Antibody substitutions at the PPPDE domain of sdu1

The target was the PPPDE domain of the DeSI-like protein sdu1 from Schizosaccharomyces pombe.

Target sequence: MKVYINVYDLMPDSPVNKLAWTLGLGIYHTGLVLEGKEYAFGAHEIPGSTGVFATMPRPPLEGCRWRCSIALPNCTLPKPDVDRILIRLSQEFTGLSYSLLERNCNHFTNAAAIELTGSPIPSFLNRISRIGLAFPTITNALL

Starting antibody Fv, with VH and VL each numbered sequentially: VH: QVQLVQSGAEVKKPGASVKVSCKAFGYNFFEFIIHWVRQAPGQGLEWVGWIRPLIGKTNYAQKFQGRVTMTRDTSISTAYMELSRLRSDDTAVYYCARRIYQFDTRLIWGQGTMVTVSS VL: DIQMTQSPSSVSASVGDRVTIACRASESVKNKLNWYQQRPGKAPQLLIYAASSLASGVPSRFSGSGSGTDFTLTINSLQPEDFATYYCQQLYSSPWTFGGGTKLEIK

A model of the two together, with the target as the first chain:
């Protein structure tokens, strides 16, 4: 099964943000595409409910601009095993567990990429959250 | 509970500006887009725009480009919609709203703010 | 922008009648369509979400159907409290757009 991720940029389109994309310093959203469906993770306040959702690829996401698609290794797992992985990740990634720095959409996409293909997503996609965790005093002041 | 609470009614003269606030309770304000919608008396509903509070990115309906400014203050979990150069046909109830979650059609609405523009 | 065309603009009906209101989108909105009821002097209230799902507390005489571009709100066995204006709304993409409304009048 073919697997790829769609990468979306949350930053405004500007010369500064074009440089940020080149340096991997933007704020990104990702979705994992498998069998014609795009899986992504977002926040909500419903207890016990998954934050994982499925759409057609490249949905019209509010506040996001599609940047690129990145191919991952093919998934060689049987479909029942793929379904079990996605169900378990959906149970783990609840809407209330969403955290901008510690458990965002890119953490889900990365976990799914590893389990389905053996390969992580490119590390720059979540770099800004790791910088935020490394400098908590400054990050807490800005948030 | 998740809740959006708006500022009180306003009466303005033509040519003035109005700034309506929408305070968020019960969730991480920076994680959800805030939409603004209005309804003139006896008329249908009309989308004004949205703001993404995390970074302040906005998207306005073409009709309001150049007259509307949406801002936010994340320290008090509040979104703002400012409409300038008011006209009598800007008289409406203005609502803020957010989705329950991404792509859900169910919305959480503020209670509405009546803005009256009269000479 | 996705245009929403709602018909009819008004309808007169008697208590107990079946009423059908149509909403057409200029391009596919999948199932991302809401129906609202607005009683005179009141704020709009959600009736149907995701084209066909009944909102909490809404009587079962209300139903929604359709997907893509053509949608229908049906009221079976019309009641006096159903006198209101009804609006459809697409939430598939920004800008959100609304139908022009259907005023339901009781004969």
């Amino acid at each position: 099964m073919k697997v790829y991720i769609n990468v979306y940029d949350l930053m405004p389109d500007s010369p500064v943000n074009k440089l940020a994309w080149t340096l991997g310093l933007g704020i990104y959203h990702t979705g994992l595409v498998l069998e014609g469906k795009e899986y992504a993770f977002g926040a909500h306040e419903i207890p016990g409910s998954t934050g994982v959702f499925a759409t057609m690829p490249r949905p019209p996401l509010e506040g996001c601009r599609w940047r690129c698609s990145i191919a991952l290794p093919n998934c060689t797992l049987p479909k029942p095993d793929v379904d079990r992985i996605l169900i378990r990740l959906s149970q783990e990634f609840t809407g209330l567990s969403y955290s901008l720095l510690e458990r965002n959409c890119n953490h889900f996409t990365n976990a799914a990429a590893i389990e389905l293909t053996g390969s992580p997503i490119p590390s720059f996609l979540n770099r800004i959250s790791r910088i935020g965790l490394a400098f908590p005093t400054i990050t807490n002041a800005l948030l | 509970q998740v809740q959006l609470v708006q500022s009180g009614a306003e009466v303005k003269k033509p040519g003035a500006s109005v700034k309506v606030s929408c305070k968020a309770f019960g969730y991480n304000f920076f994680e959800f887009i805030i939409h603004w919608v209005r309804q003139a008396p006896g008329q249908g509903l009309e989308w004004v725009g949205w703001i993404r509070p995390l970074i302040g990115k906005t998207n306005y309906a073409q009709k309001f480009q150049g007259r509307v400014t949406m801002t936010r203050d994340t320290s008090i979990s509040t979104a703002y919609m400012e409409l300038s150069r008011l006209r009598s046909d800007d008289t409406a109830v203005y609502y803020c709203a957010r989705r329950i979650y991404q792509f859900d059609t169910r919305l959480i609405w503020g209670q509405g703010t009546m803005v009256t523009v009269s000479s | 922008d996705i245009q929403m065309t709602q018909s009819p603009s008004s309808v007169s009906a008697s208590v107990g009648d079946r009423v059908t209101i149509a909403c057409r989108a200029s391009e596919s909105v999948k199932n991302k369509l809401n129906w609202y009821q607005q009683r005179p002097g009141k704020a709009p209230q959600l009736l149907i979400y995701a084209a066909s799902s009944l909102a909490s507390g809404v009587p079962s005489r209300f139903s929604g159907s359709g997907s893509g571009t053509d949608f229908t709100l049906t009221i079976n066995s019309l009641q006096p409290e159903d006198f209101a204006t009804y609006y459809c709304q697409q939430l598939y993409s920004s800008p959100w757009t609304f139908g022009g409304g259907t005023k339901l009048e009781i004969k």

All structures and binding effects described here were computed, and none was measured.

The first mutant, VH I33A, was predicted to weaken binding greatly. In CDR-H1, the isoleucine had rested against target E62, and with alanine the antibody could not be placed reliably. The methyl group was probably too small to supply the same packing.

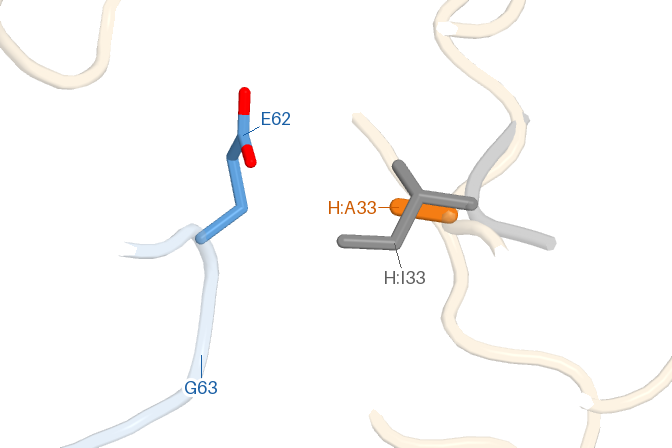
VH I33A is shown near target E62 and G63, with the old side chain in gray, the new one in orange and target residues in blue. Here and below, any dashes link polar atoms that lie close in one sampled model; some don't hold up in repeat predictions, and the text doesn't count them.

VH Q102P was predicted to strengthen binding, and this mutant became the parent sequence. The CDR-H3 glutamine had packed against target F53, whereas proline met both F53 and G42. Elsewhere, VH K57 gained contact with target P12. Proline restricts the backbone and presents a compact nonpolar ring, either of which may have improved the fit.

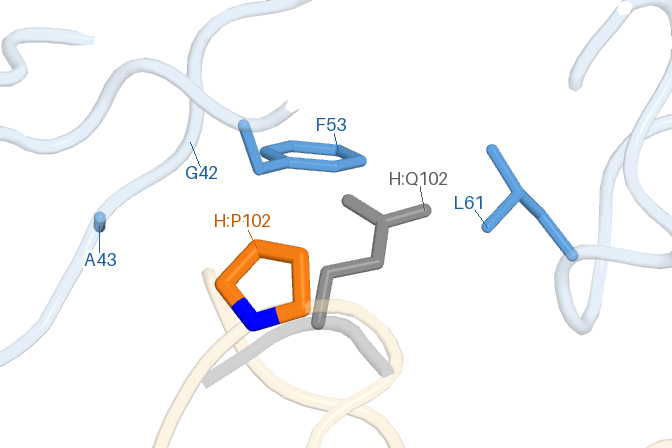
VH Q102P is shown with target G42, A43, F53 and L61.

Much weaker binding was predicted for VL Y92T. The CDR-L3 tyrosine had lain against target P60, and its replacement left no dependable model of the complex. Aromatic rings pair well with proline, and threonine presumably lacked the necessary reach and flat surface.

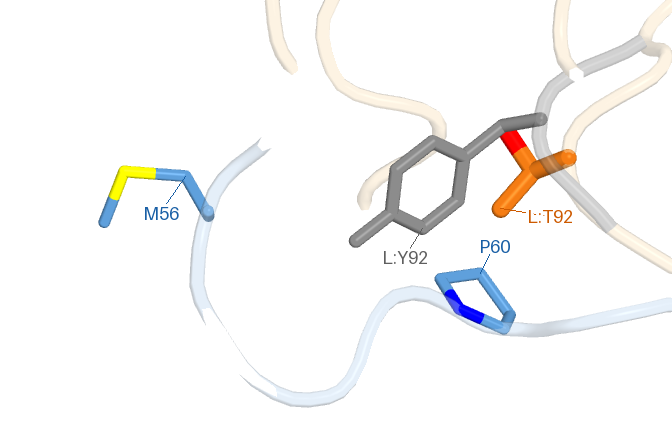
VL Y92T is shown beside target M56 and P60.

VL W96R, also in CDR-L3, was predicted to weaken binding sharply. Tryptophan only grazed target E62 in the parent sequence, and the mutant's binding geometry was uncertain. So slight a contact did not explain the loss, although the ring may have supported neighbouring loops. Placing a positive charge near a glutamate did not guarantee a benefit.

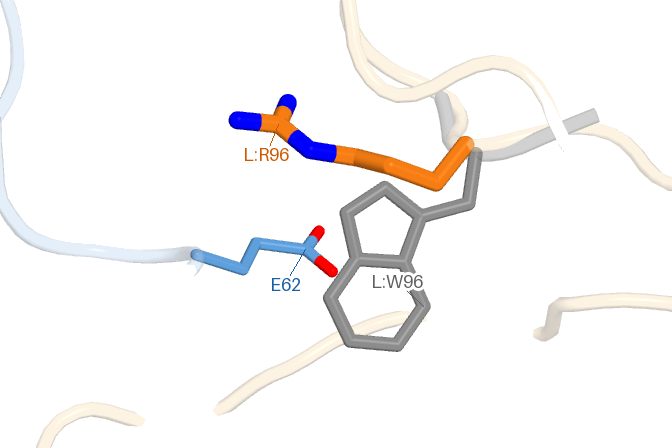
VL W96R is shown near target E62, with the old binder superimposed on the new pose.

For VH F103N, the prediction was a severe weakening of binding. This CDR-H3 phenylalanine had nestled among target T55, P59, P60 and L61, and no convincing bound arrangement emerged with asparagine. A small polar amide was probably a poor match for that largely nonpolar patch.

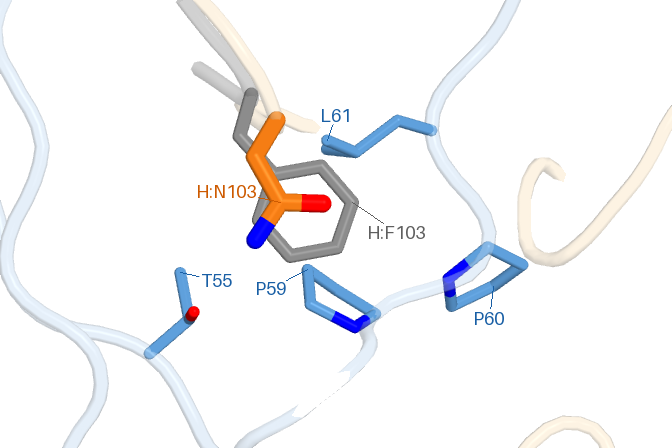
VH F103N is shown with target T55, P59, P60 and L61.

VH I55F left predicted binding essentially unchanged and was not retained. In CDR-H2, isoleucine had touched target M11, while phenylalanine reached I27 as well. Other contacts appeared, including a hydrogen bond from VH H35 to target E62, but brought no net advantage. The site seemed to accept either hydrophobic side chain.

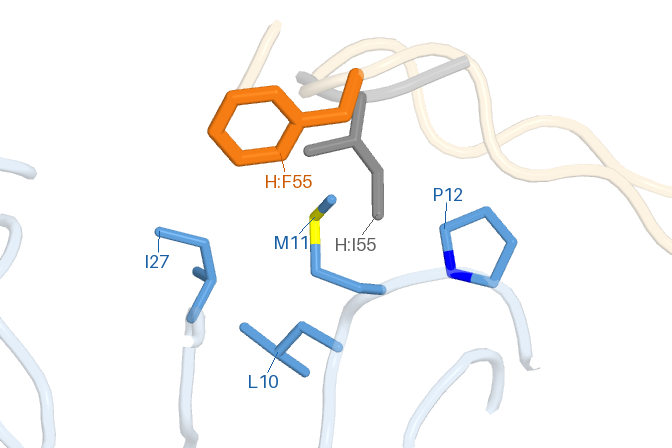
VH I55F is shown among target L10, M11, P12 and I27.

The substitution VH P102S was predicted to weaken binding, so proline stayed. Serine preserved the contact with target F53 but lost that with G42. Around target E62, VH H35 exchanged packing for a hydrogen bond and VH W50 lost its contact. Both glutamine and serine had thus fared worse than proline, suggesting that a rigid ring suited this position better than a flexible polar residue.

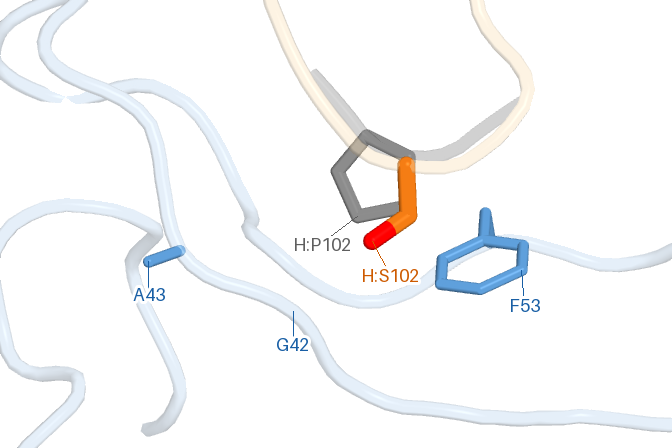
VH P102S is shown beside target G42, A43 and F53.

Combining VH G26K/R99H with VL K30V was predicted to weaken binding greatly. In the parent sequence, VH G26 had scarcely met target E45, VH R99 had formed a salt bridge with target E62, and VL K30 had leaned on target M56. The mutant could not be positioned with confidence. Loss of the salt bridge was a plausible cause, since histidine is shorter and mostly uncharged, but the effects of the substitutions could not be separated.

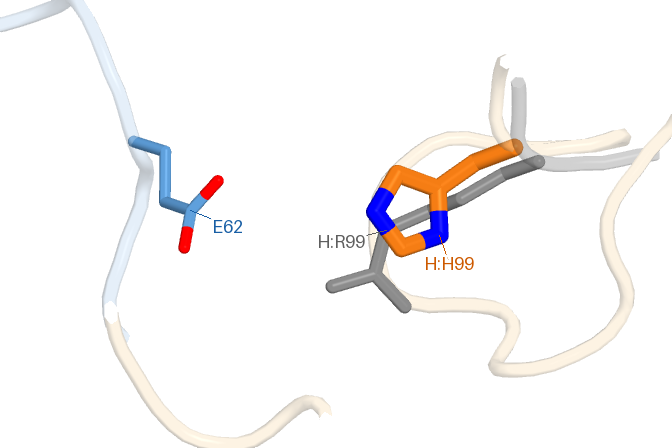
VH R99H is shown with target E62.

VH I33Y/K57T/Y101S gave far weaker predicted binding and no trustworthy structure of the complex. VH I33 had contacted target E62, and VH Y101 target H44. VH K57 had lain along target M11 and P12 while hydrogen bonding to the backbone of G63. Crowding by the new tyrosine or lost reach at the shortened side chains could have contributed, but no single cause could be assigned.

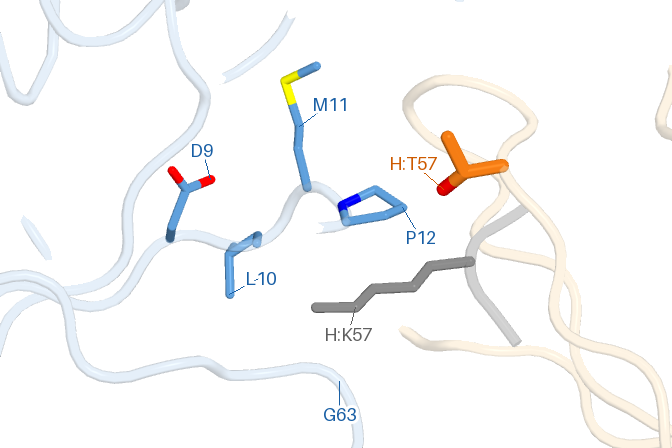
VH K57T is shown with target D9, L10, M11, P12 and G63.

VH E31N/L54F together with VL K30R was predicted to strengthen binding, and all three substitutions entered the parent sequence. VH N31 kept the glutamate's contact with target Y98 and added A43. Where VH L54 had met only target L100, phenylalanine also reached I27 and L143. VL R30 packed against target M56 as lysine had. Among the accompanying shifts, VH F30 reached target L143 and VH H35 formed a hydrogen bond to target E62. Fuller coverage of the hydrophobic patch may have helped, although none of these substitutions was tested alone.

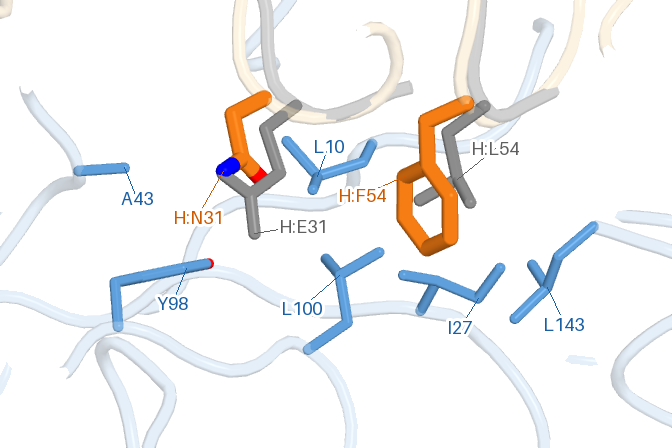
VH E31N/L54F is shown with target L10, I27, A43, Y98, L100 and L143.

A slight strengthening of binding was predicted for VH F30L, which was carried forward. Leucine contacted target L100 and L143 just as phenylalanine had, while nearby VH F32 traded target H44 for E45. An aliphatic side chain apparently sufficed against these leucines, but the contacts gave no clear reason for the small gain.

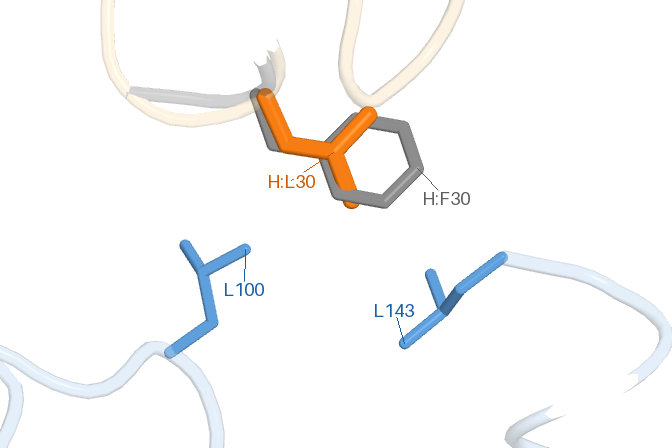
VH F30L is shown beside target L100 and L143.

VH F32L made no appreciable difference to predicted binding, and the parent sequence kept phenylalanine. The CDR-H1 ring had packed against target A43 and E45, which leucine only brushed. Meanwhile, VH K57 gained a hydrogen bond to the backbone of target M11, and VH P102 reached target H44, possibly offsetting the looser fit.

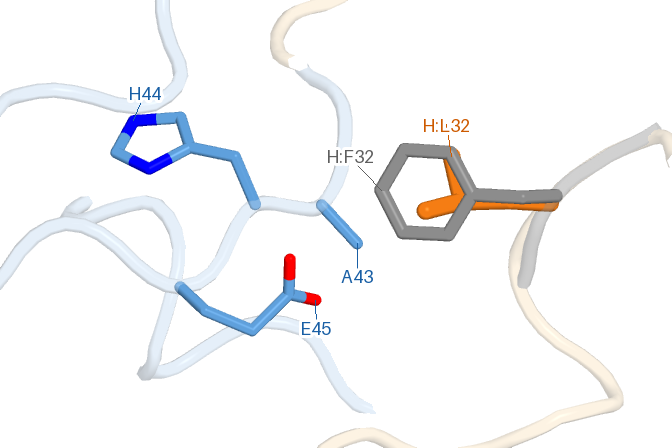
VH F32L is shown with target A43, H44 and E45.

VH K57N was predicted to strengthen binding and joined the parent sequence. Asparagine retained the contact with target P12, gave up packing against M11, and hydrogen bonded to the backbone of target L10 instead of G63. Neighbouring VH I55 gained contact with target I27. The short neutral amide may have matched this stretch of backbone better than the long, charged lysine.

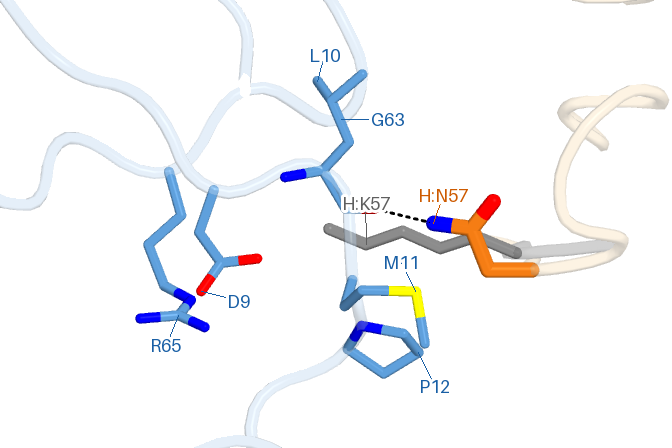
VH K57N is shown among target D9, L10, M11, P12, G63 and R65.

The mutant carrying VH F32G/W50Q and VL S93V was predicted to bind much more weakly. Glycine lost the packing of VH F32 against target A43, and glutamine only skimmed target E62 and G63, where VH W50 had rested. VL V93 still met target P60. Among other changes, VH Y101 lost its contact with target F53 and its hydrogen bond to the backbone of V52. Removing both aromatic rings may have loosened the interface, though each substitution's share remained unknown.

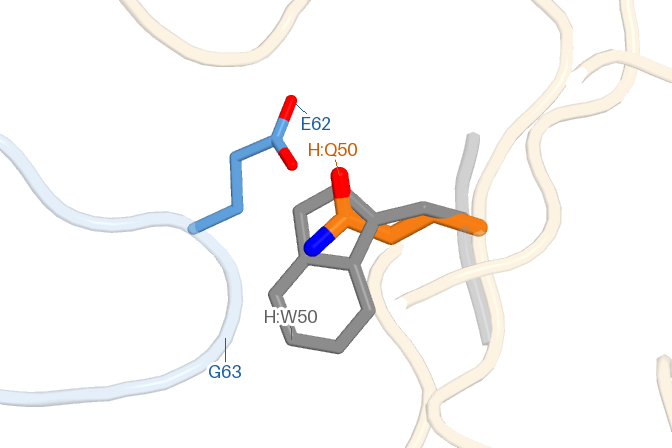
VH W50Q is shown beside target E62 and G63.

With VH R99Q, predicted binding weakened greatly. The CDR-H3 arginine had formed a salt bridge with target E62, whereas glutamine made no persistent contact with the target. VH H35 also lost its hydrogen bond to E62, although VH W50 gained one in place of packing. A neutral amide apparently could not replace the charge and reach of arginine, consistent with the earlier combination containing VH R99H.

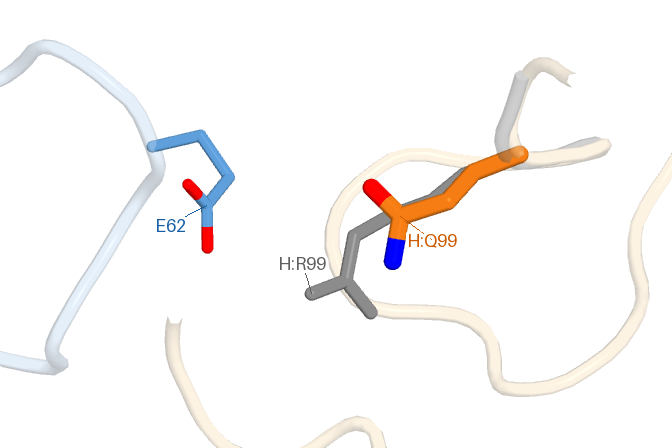
VH R99Q is shown with target E62.

The best design overall carried VH F30L/E31N/L54F/K57N/Q102P and VL K30R. Its interface was modelled with confidence, and it was predicted to bind far better than the starting antibody.

Final sequence: VH: QVQLVQSGAEVKKPGASVKVSCKAFGYNFLNFIIHWVRQAPGQGLEWVGWIRPFIGNTNYAQKFQGRVTMTRDTSISTAYMELSRLRSDDTAVYYCARRIYPFDTRLIWGQGTMVTVSS VL: DIQMTQSPSSVSASVGDRVTIACRASESVRNKLNWYQQRPGKAPQLLIYAASSLASGVPSRFSGSGSGTDFTLTINSLQPEDFATYYCQQLYSSPWTFGGGTKLEIK

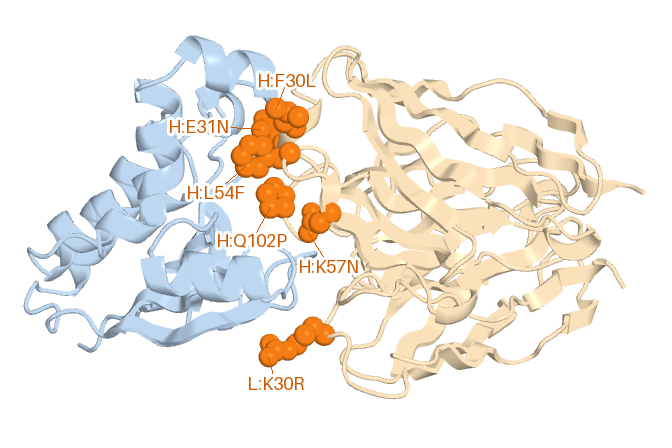
The whole final complex is shown with the target in pale blue, the binder in pale orange and the side chains that differ from the start as orange spheres.

The predictions favored a binder that surrounded target E62, with arginine at VH 99 for the salt bridge and isoleucine at VH 33 for packing, alongside VH H35 and W50. They also favored aromatic rings at VH 103 and VL 92 around target P60, proline at VH 102 against target G42 and F53, and asparagine at VH 57 for the backbone of target L10. Leucine at VH 30 had a slight edge beside target L100, while VH N31, VH F54 and VL R30 were supported only as a group. VH 32 and VH 55 each tolerated the hydrophobic exchange tested. The changes to avoid were removing the charge at VH 99, replacing the tryptophan at VL 96 with arginine, and shrinking the side chains at VH 33, VH 103 or VL 92.